Substitutions in a minibinder against Pleckstrin homology-like domain family A member 2

The target was Pleckstrin homology-like domain family A member 2 from Xenopus tropicalis.

Target sequence: MSVCGGAPPPAILKEGDLEKRSDSFLQLWKKRRCVLTADGLHLYSDARKRGKAKVLRFDSLAKLECVEWKGERVYFTLVTLGGQEIDFRCRERSRWNAEITLALVGFQNRRAVRELRERKEHQARDNGERLRSWGP

Starting binder sequence: NKDFDSFEGREKRKEEKRKKVEKIIKKYPDKDSFLEFLKKEIKKKPPELKEFGKEALKELENLPPFQPVSLNQKENVLNNLFPDK

Predicted structure:
């Protein structure tokens, strides 16, 4: 199988509607068309995905927290690394909170493994350079 | 309910939820004890939470043996495994 020359489009893990609490002073719930990928959650302003998506990138998110069940609704909060909190709600059967969490944990795993490998490679280069510098 | 949906109502409940999760993390600080706790709790859960728990546990078990589970990862999993009602 040949390696493609360009980056493939990101795989869609989940697509559908999710209610986000508005940033306006009224703080009403607004429906957003959302697309979940391995790299983040994309939020569109309407169901036809017209206009620019707001992207909540996993490299800027810390956690999904404060999961509450009330009737058939689930409420949850995404917390950015900067401490911003974004409130969402959905139908319990949609599993949005679970699927976002699994994607986020998977991203955090891959990052941790990559960082560990990079530290080991950096240490190996530093040790090699240090020994060579002090040798004959 | 209108109070449940209100911004002020949810803000008050967020701190209590954070404390609940913090207590569990504190009780199981090392990786092996935390993963063992998750395995035991998943067995008790209804089907949809059991499904999530198994998937989450699989992700955490893919970490190398010496790689810890980060605070954020523990919170992510516990928040979904122990929802408030």
């Amino acid at each position: 199988m040949s390696v493609c020359g360009g980056a493939p489009p990101p795989a869609i893990l989940k697509e559908g509607d999710l209610e986000k609490r508005s940033d306006s002073f009224l703080q009403l719930w607004k429906k957003r068309r959302c697309v979940l990928t391995a790299d983040g959650l994309h939020l569109y302003s309407d169901a036809r995905k017209r206009g620019k998506a707001k992207v909540l990138r996993f490299d800027s998110l810390a956690k999904l927290e404060c999961v509450e069940w009330k009737g058939e609704r689930v409420y949850f909060t995404l917390v950015t690394l900067g401490g911003q909190e974004i409130d969402f709600r959905c139908r319990e059967r949609s599993r949005w909170n679970a699927e976002i969490t699994l994607a986020l944990v998977g991203f955090q795993n891959r990052r941790a493994v990559r960082e560990l490998r990079e530290r080991k490679e950096h240490q190996a280069r530093d040790n090699g350079e240090r020994l060579r510098s002090w040798g004959p | 309910n209108k109070d449940f949906d209100s911004f002020e109502g949810r803000e008050k409940r967020k701190e209590e939820k954070r404390k609940k999760v913090e207590k569990i993390i504190k009780k199981y600080p090392d990786k092996d004890s935390f993963l063992e706790f998750l395995k035991k709790e998943i067995k008790k859960k209804p089907p949809e939470l059991k499904e999530f728990g198994k998937e989450a546990l699989k992700e955490l078990e893919n970490l190398p043996p010496f790689q810890p589970v980060s605070l954020n990862q523990k919170e992510n999993v516990l928040n979904n495994l122990f929802p408030d009602k």

All structures and binding changes described here were computed predictions, and none was measured.

The N79S and N80Q mutant was predicted to bind more strongly than the starting design. In the binder's fourth helix, S79 still lay against target E65 but gave up the asparagine's hydrogen bond to the target L64 backbone. Q80 kept the hydrogen bonds to target N97 and T101, and added packing against N97 and a bond to its backbone. The extra methylene of glutamine may have let the amide sit better against this target helix, although neither substitution was tested alone. This mutant became the parent.

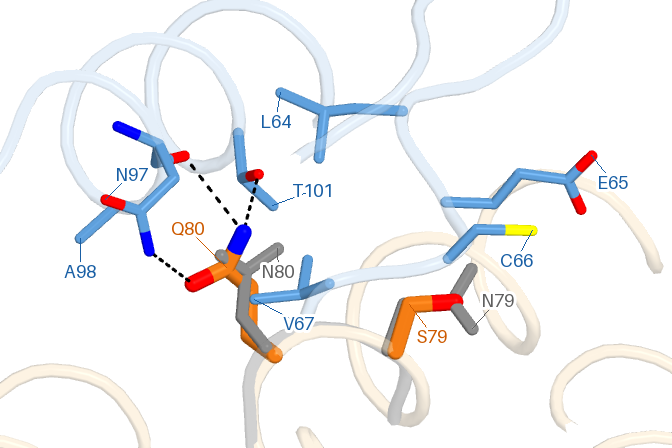
N79S and N80Q, with old side chains in gray, new ones in orange, and target residues including L64, E65, N97 and T101 in blue. Only one of the repeated predictions is pictured each time, with dashes for its possible hydrogen bonds; some don't hold up in repeat predictions, and the text doesn't count them.

After F66E and D84I, the binder was expected to bind slightly more tightly. Loop residue F66 had made no lasting contact, whereas E66 rested on target L116 and formed a salt bridge with target K120. In the binder's tail, D84 had only grazed the target in the parent. I84 packed against target E68 and made backbone hydrogen bonds with target V67 and W69, as D84 had in the starting design. Placing an acid beside a lysine and removing one beside a glutamate could each have helped. Both substitutions were carried forward.

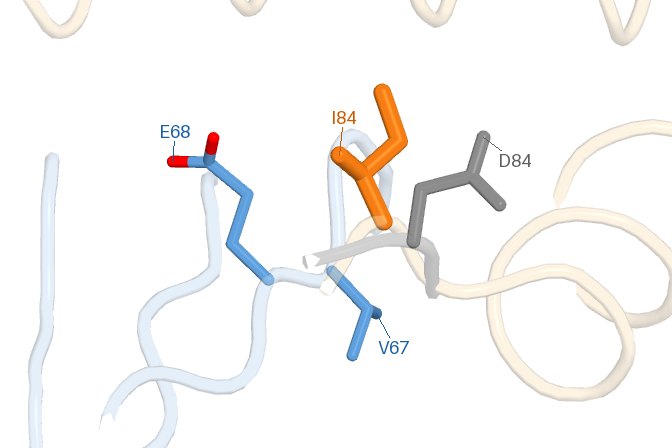
D84I beside target V67 and E68.

Following S6Y and R13H, the binder was modelled as binding about as tightly as the parent. Loop residue S6 had merely brushed target R21, while Y6 hydrogen-bonded to target E68 and lay against K70 and Y75. Binder F4 lost its packing on those same residues, so one ring apparently replaced another. In the first helix, H13 exchanged the arginine's salt bridge with target E68 for a hydrogen bond. The parent was kept.

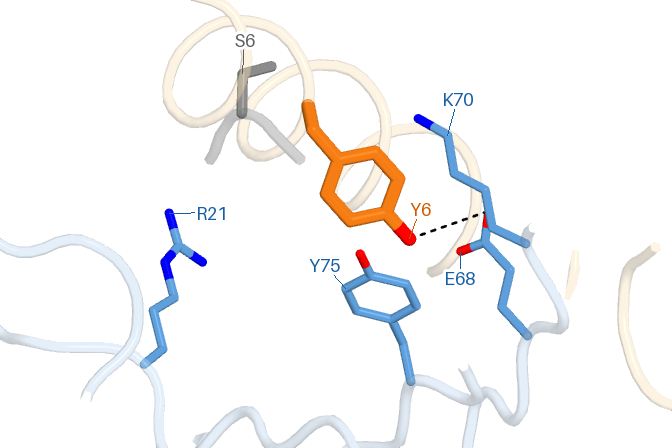
S6Y with target R21, E68, K70 and Y75.

With F52V and E59S, both in the third helix, the binder's predicted hold on the target was essentially unchanged. V52 still touched target A98 and L102 but no longer reached T101. S59 kept a backbone hydrogen bond to target N109 and lost the packing on V105. Smaller side chains seemed tolerated here, though new salt bridges from binder D3 to target R73 and R89 may have offset a cost. Neither substitution was retained.

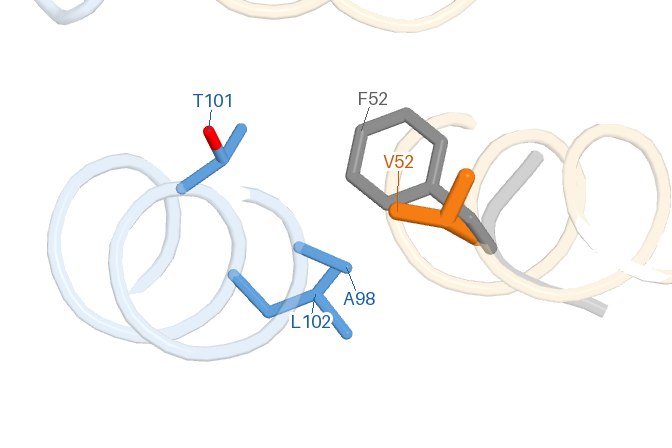
F52V facing target A98, T101 and L102.

The computed consequence of R13K was preserved binding. Like arginine, lysine at this first-helix position packed against target E68 and formed a salt bridge with it. Either positive side chain appeared to suit the glutamate, and the parent stayed as it was.

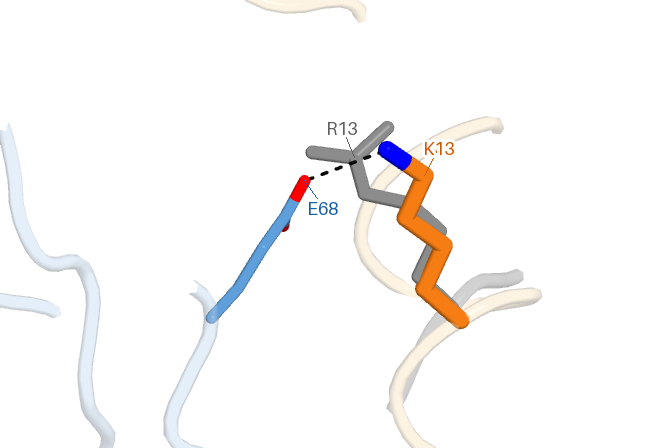
R13K next to target E68.

The Q67D mutant was predicted to bind on par with the parent. This loop residue left target A112 to lie against L116 and form a salt bridge with R119. An exposed ion pair often gains little over the same charges in water, which may explain why the exchange brought no advantage. Binder Q67 was kept.

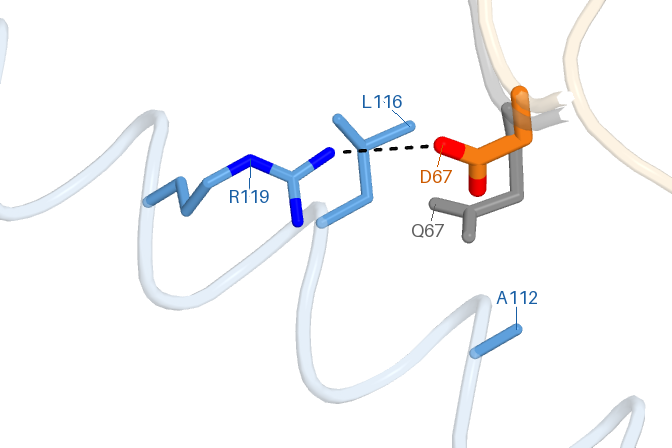
Q67D with target A112, L116 and R119.

After Q73H, the binder was expected to bind more loosely than the parent. In the fourth helix, H73 kept the glutamine's packing on target Q108 and added a hydrogen bond to target N109, while nearby binder N76 lost contact with target V105. The rigid ring may have fitted less well between the helices, but the contacts did not clearly account for the decline. The substitution was dropped.

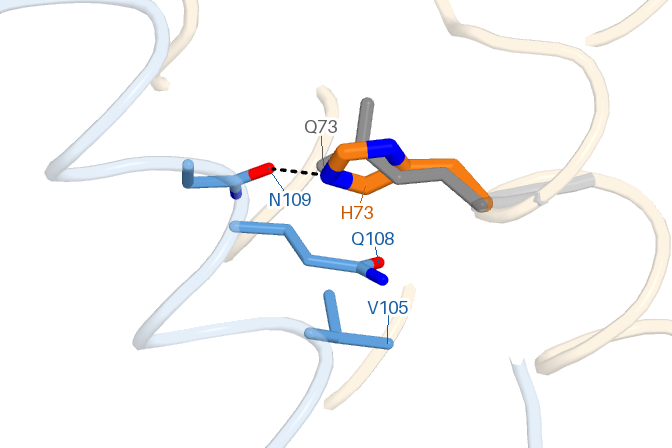
Q73H beside target V105, Q108 and N109.

Following R10N and E66W, the modelled binder held the target less tightly. From the first helix, R10 had formed a salt bridge with target E68, packed on Y75 and F76, and hydrogen-bonded to T77 and the C66 backbone. The short, neutral N10 managed only a hydrogen bond to target E68. W66 stayed on target L116 but lost the salt bridge to K120. Losing the arginine's reach across the target strands was a plausible cause, though the two effects could not be separated. Neither change was kept.

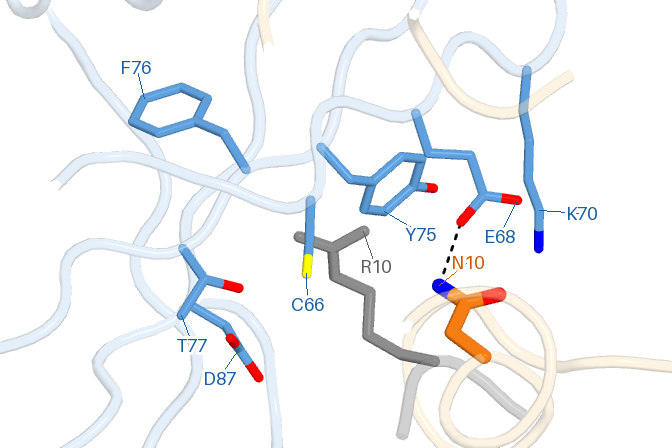
R10N among target residues including C66, E68, Y75, F76 and T77.

With N62R, the computed grip on the target stayed about the same. At the end of the binder's third helix, asparagine and arginine alike only skimmed target N109, and the added charge found no partner. The parent was retained.

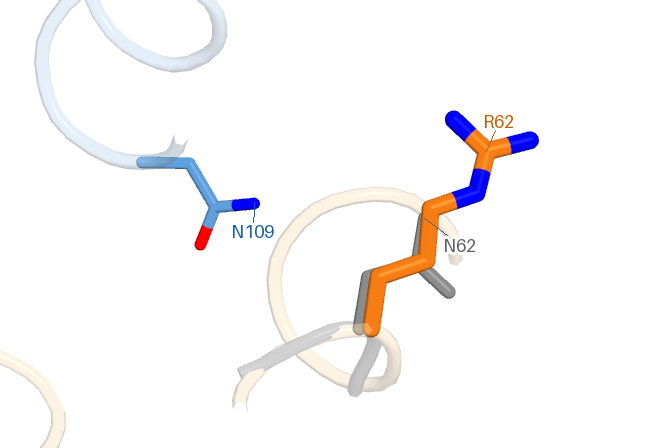
N62R near target N109.

The predicted result of Q67L and N76W was binding comparable to the parent's. L67 extended the loop's contact from target A112 to V113 and L116. In the fourth helix, W76 lay on target L104, V105 and Q108, giving up the asparagine's packing on target K63 and its hydrogen bonds to Q108 and the L64 backbone. Added nonpolar contact may have balanced the lost polar bonds. The pair was not carried forward.

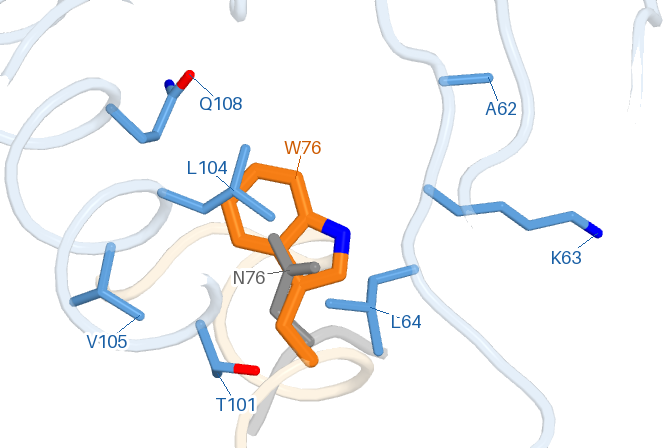
N76W with target residues including K63, L64, L104, V105 and Q108.

The E59Q and L63Q mutant was expected to match the parent in binding. Q59 remained against target V105 and hydrogen-bonded to the target G106 backbone, while its own backbone bond to target N109 disappeared. In the following loop, Q63 kept the leucine's packing on N109 and added a hydrogen bond to it. The bonds seemed to have been rearranged without net benefit, and the parent stood.

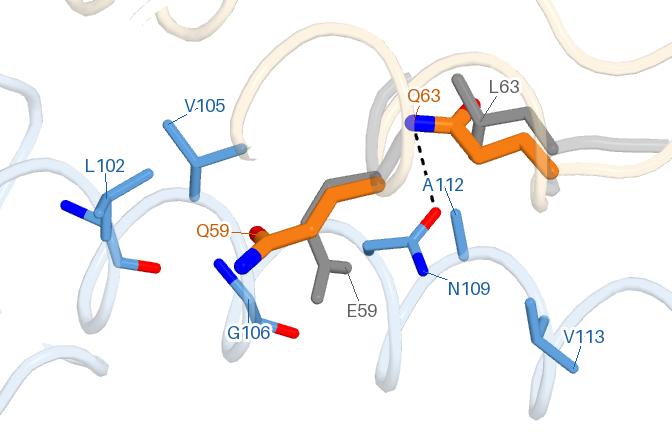
E59Q and L63Q alongside target residues including V105, G106 and N109.

After N72M and P83I, the binder was predicted to bind more loosely. M72, in the fourth helix, touched target A62 just as asparagine had. In the tail, I83 kept the proline's contacts with target V67 and W69 and added E68. These local contacts did not explain the result. Proline may have usefully stiffened the tail, and distant binder D5 also lost its hydrogen bond to target Y75 and its salt bridge with R89. Both substitutions were discarded.

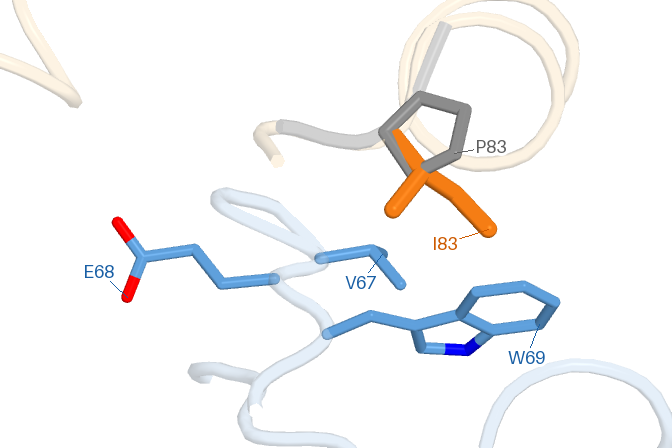
P83I against target V67, E68 and W69.

Following S6Y and E66D, the binder was computed to bind less tightly than the parent. This time Y6 lay on target R21, and binder F4 again lost its contacts with target E68, K70 and Y75. D66 kept the salt bridge to target K120 but, being shorter than glutamate, no longer touched L116. The earlier tolerance of S6Y made E66D a suspect, although the tyrosine's different placement left the cause uncertain. The parent was kept.

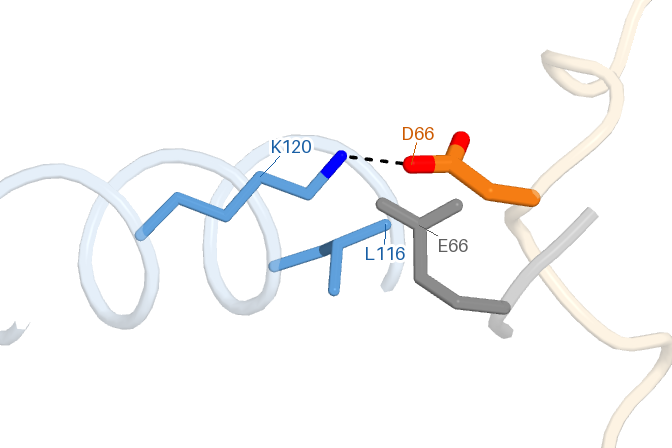
E66D with target L116 and K120.

With E66Y and I84Y, the modelled hold on the target was about the same. Y66 packed on target L116 and K120 and replaced the salt bridge with a hydrogen bond to that lysine, so it still offered both a nonpolar surface and a polar tip. Y84 lay against target W69 but lacked the isoleucine's backbone hydrogen bonds and its contact with target E68. Gains and losses may have cancelled, and neither tyrosine was retained.

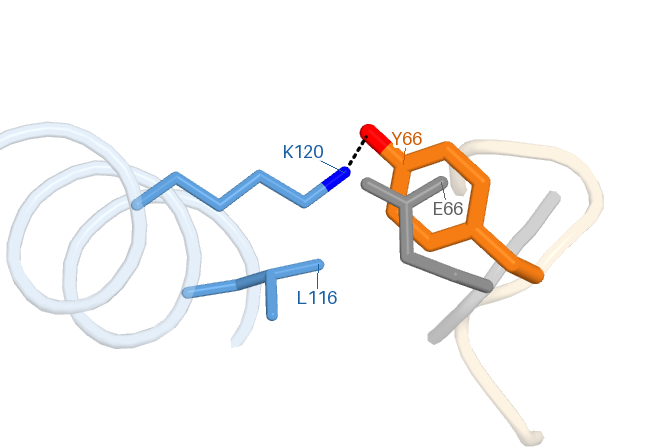
E66Y beside target L116 and K120.

The predicted consequence of R18G and E59F was slightly weakened binding. R18, in the first helix, had packed on target E65 and C66 and formed salt bridges with E65 and E85. Glycine, which also tends to destabilize helices, made no lasting contact. F59 spread from target V105 onto L102 and G106, which may have partly made up for the missing arginine. The mutant was set aside.

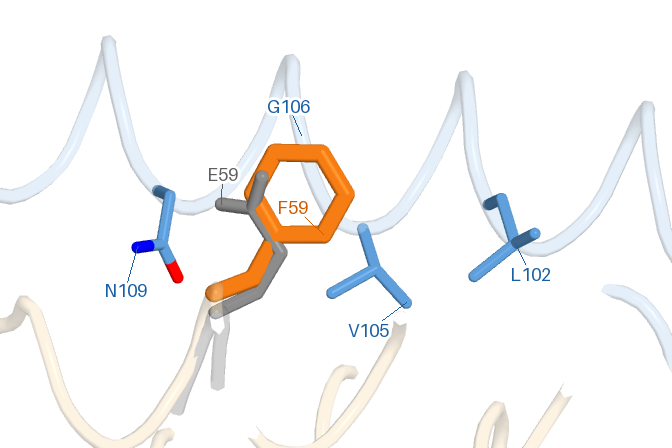
E59F facing target L102, V105, G106 and N109.

The E51Y mutant was predicted to bind slightly more strongly than the parent. In the third helix, E51 had only grazed target R95, and Y51 had no consistent target contact, so direct interactions did not explain the gain. Elsewhere, binder Q73 gained packing on target V105 and a hydrogen bond to its backbone, while binder R10 lost contact with target F76. A small shift in how the helices sat may have been responsible. The substitution was kept.

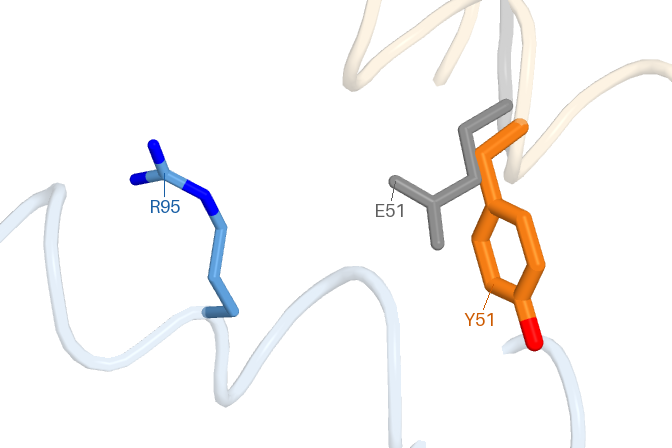
E51Y with target R95.

The best design overall carried E51Y, F66E, N79S, N80Q and D84I. It was predicted to bind far better than the starting design, with a confidently modelled interface.

Final binder sequence: NKDFDSFEGREKRKEEKRKKVEKIIKKYPDKDSFLEFLKKEIKKKPPELKYFGKEALKELENLPPEQPVSLNQKENVLSQLFPIK

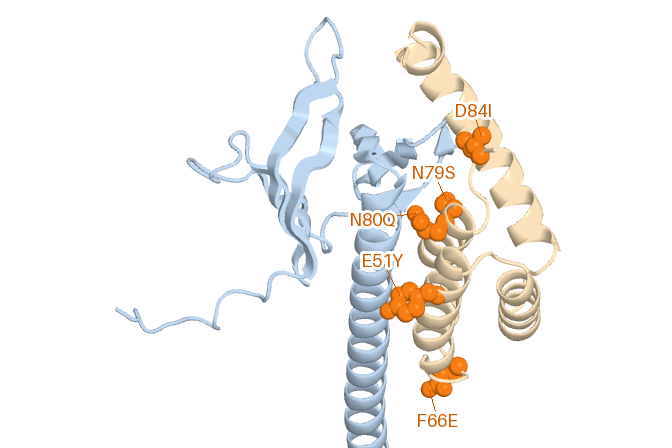
The final complex, with the target in pale blue, the binder in pale orange, and side chains that differ from the start as orange spheres.

Along the target's acidic strands (E65, E68, E85 and D87), the predictions favored long, positive side chains, supplied by binder R10, R13, K14 and R18, with lysine serving equally at position 13. Along the target's long helix, they favored binder Q80 (tested together with S79) at target N97 and T101, and binder Q73 at target V105, Q108 and N109. Binder position 66 appeared to suit a side chain that both touched target L116 and offered a polar partner to K120, as glutamate did. In the tail, the favored design set binder P83 and I84 against target V67 to W69, and binder Y51 helped slightly without direct contact.

Binder positions 52, 59, 62, 63, 67 and 76 tolerated at least one alternative, and an added contact did not reliably improve predicted binding. The clearest change to avoid was histidine at binder position 73. Removing binder R10 or R18, shortening E66 to aspartate and replacing P83 were also disfavored, though each was seen only alongside a second substitution.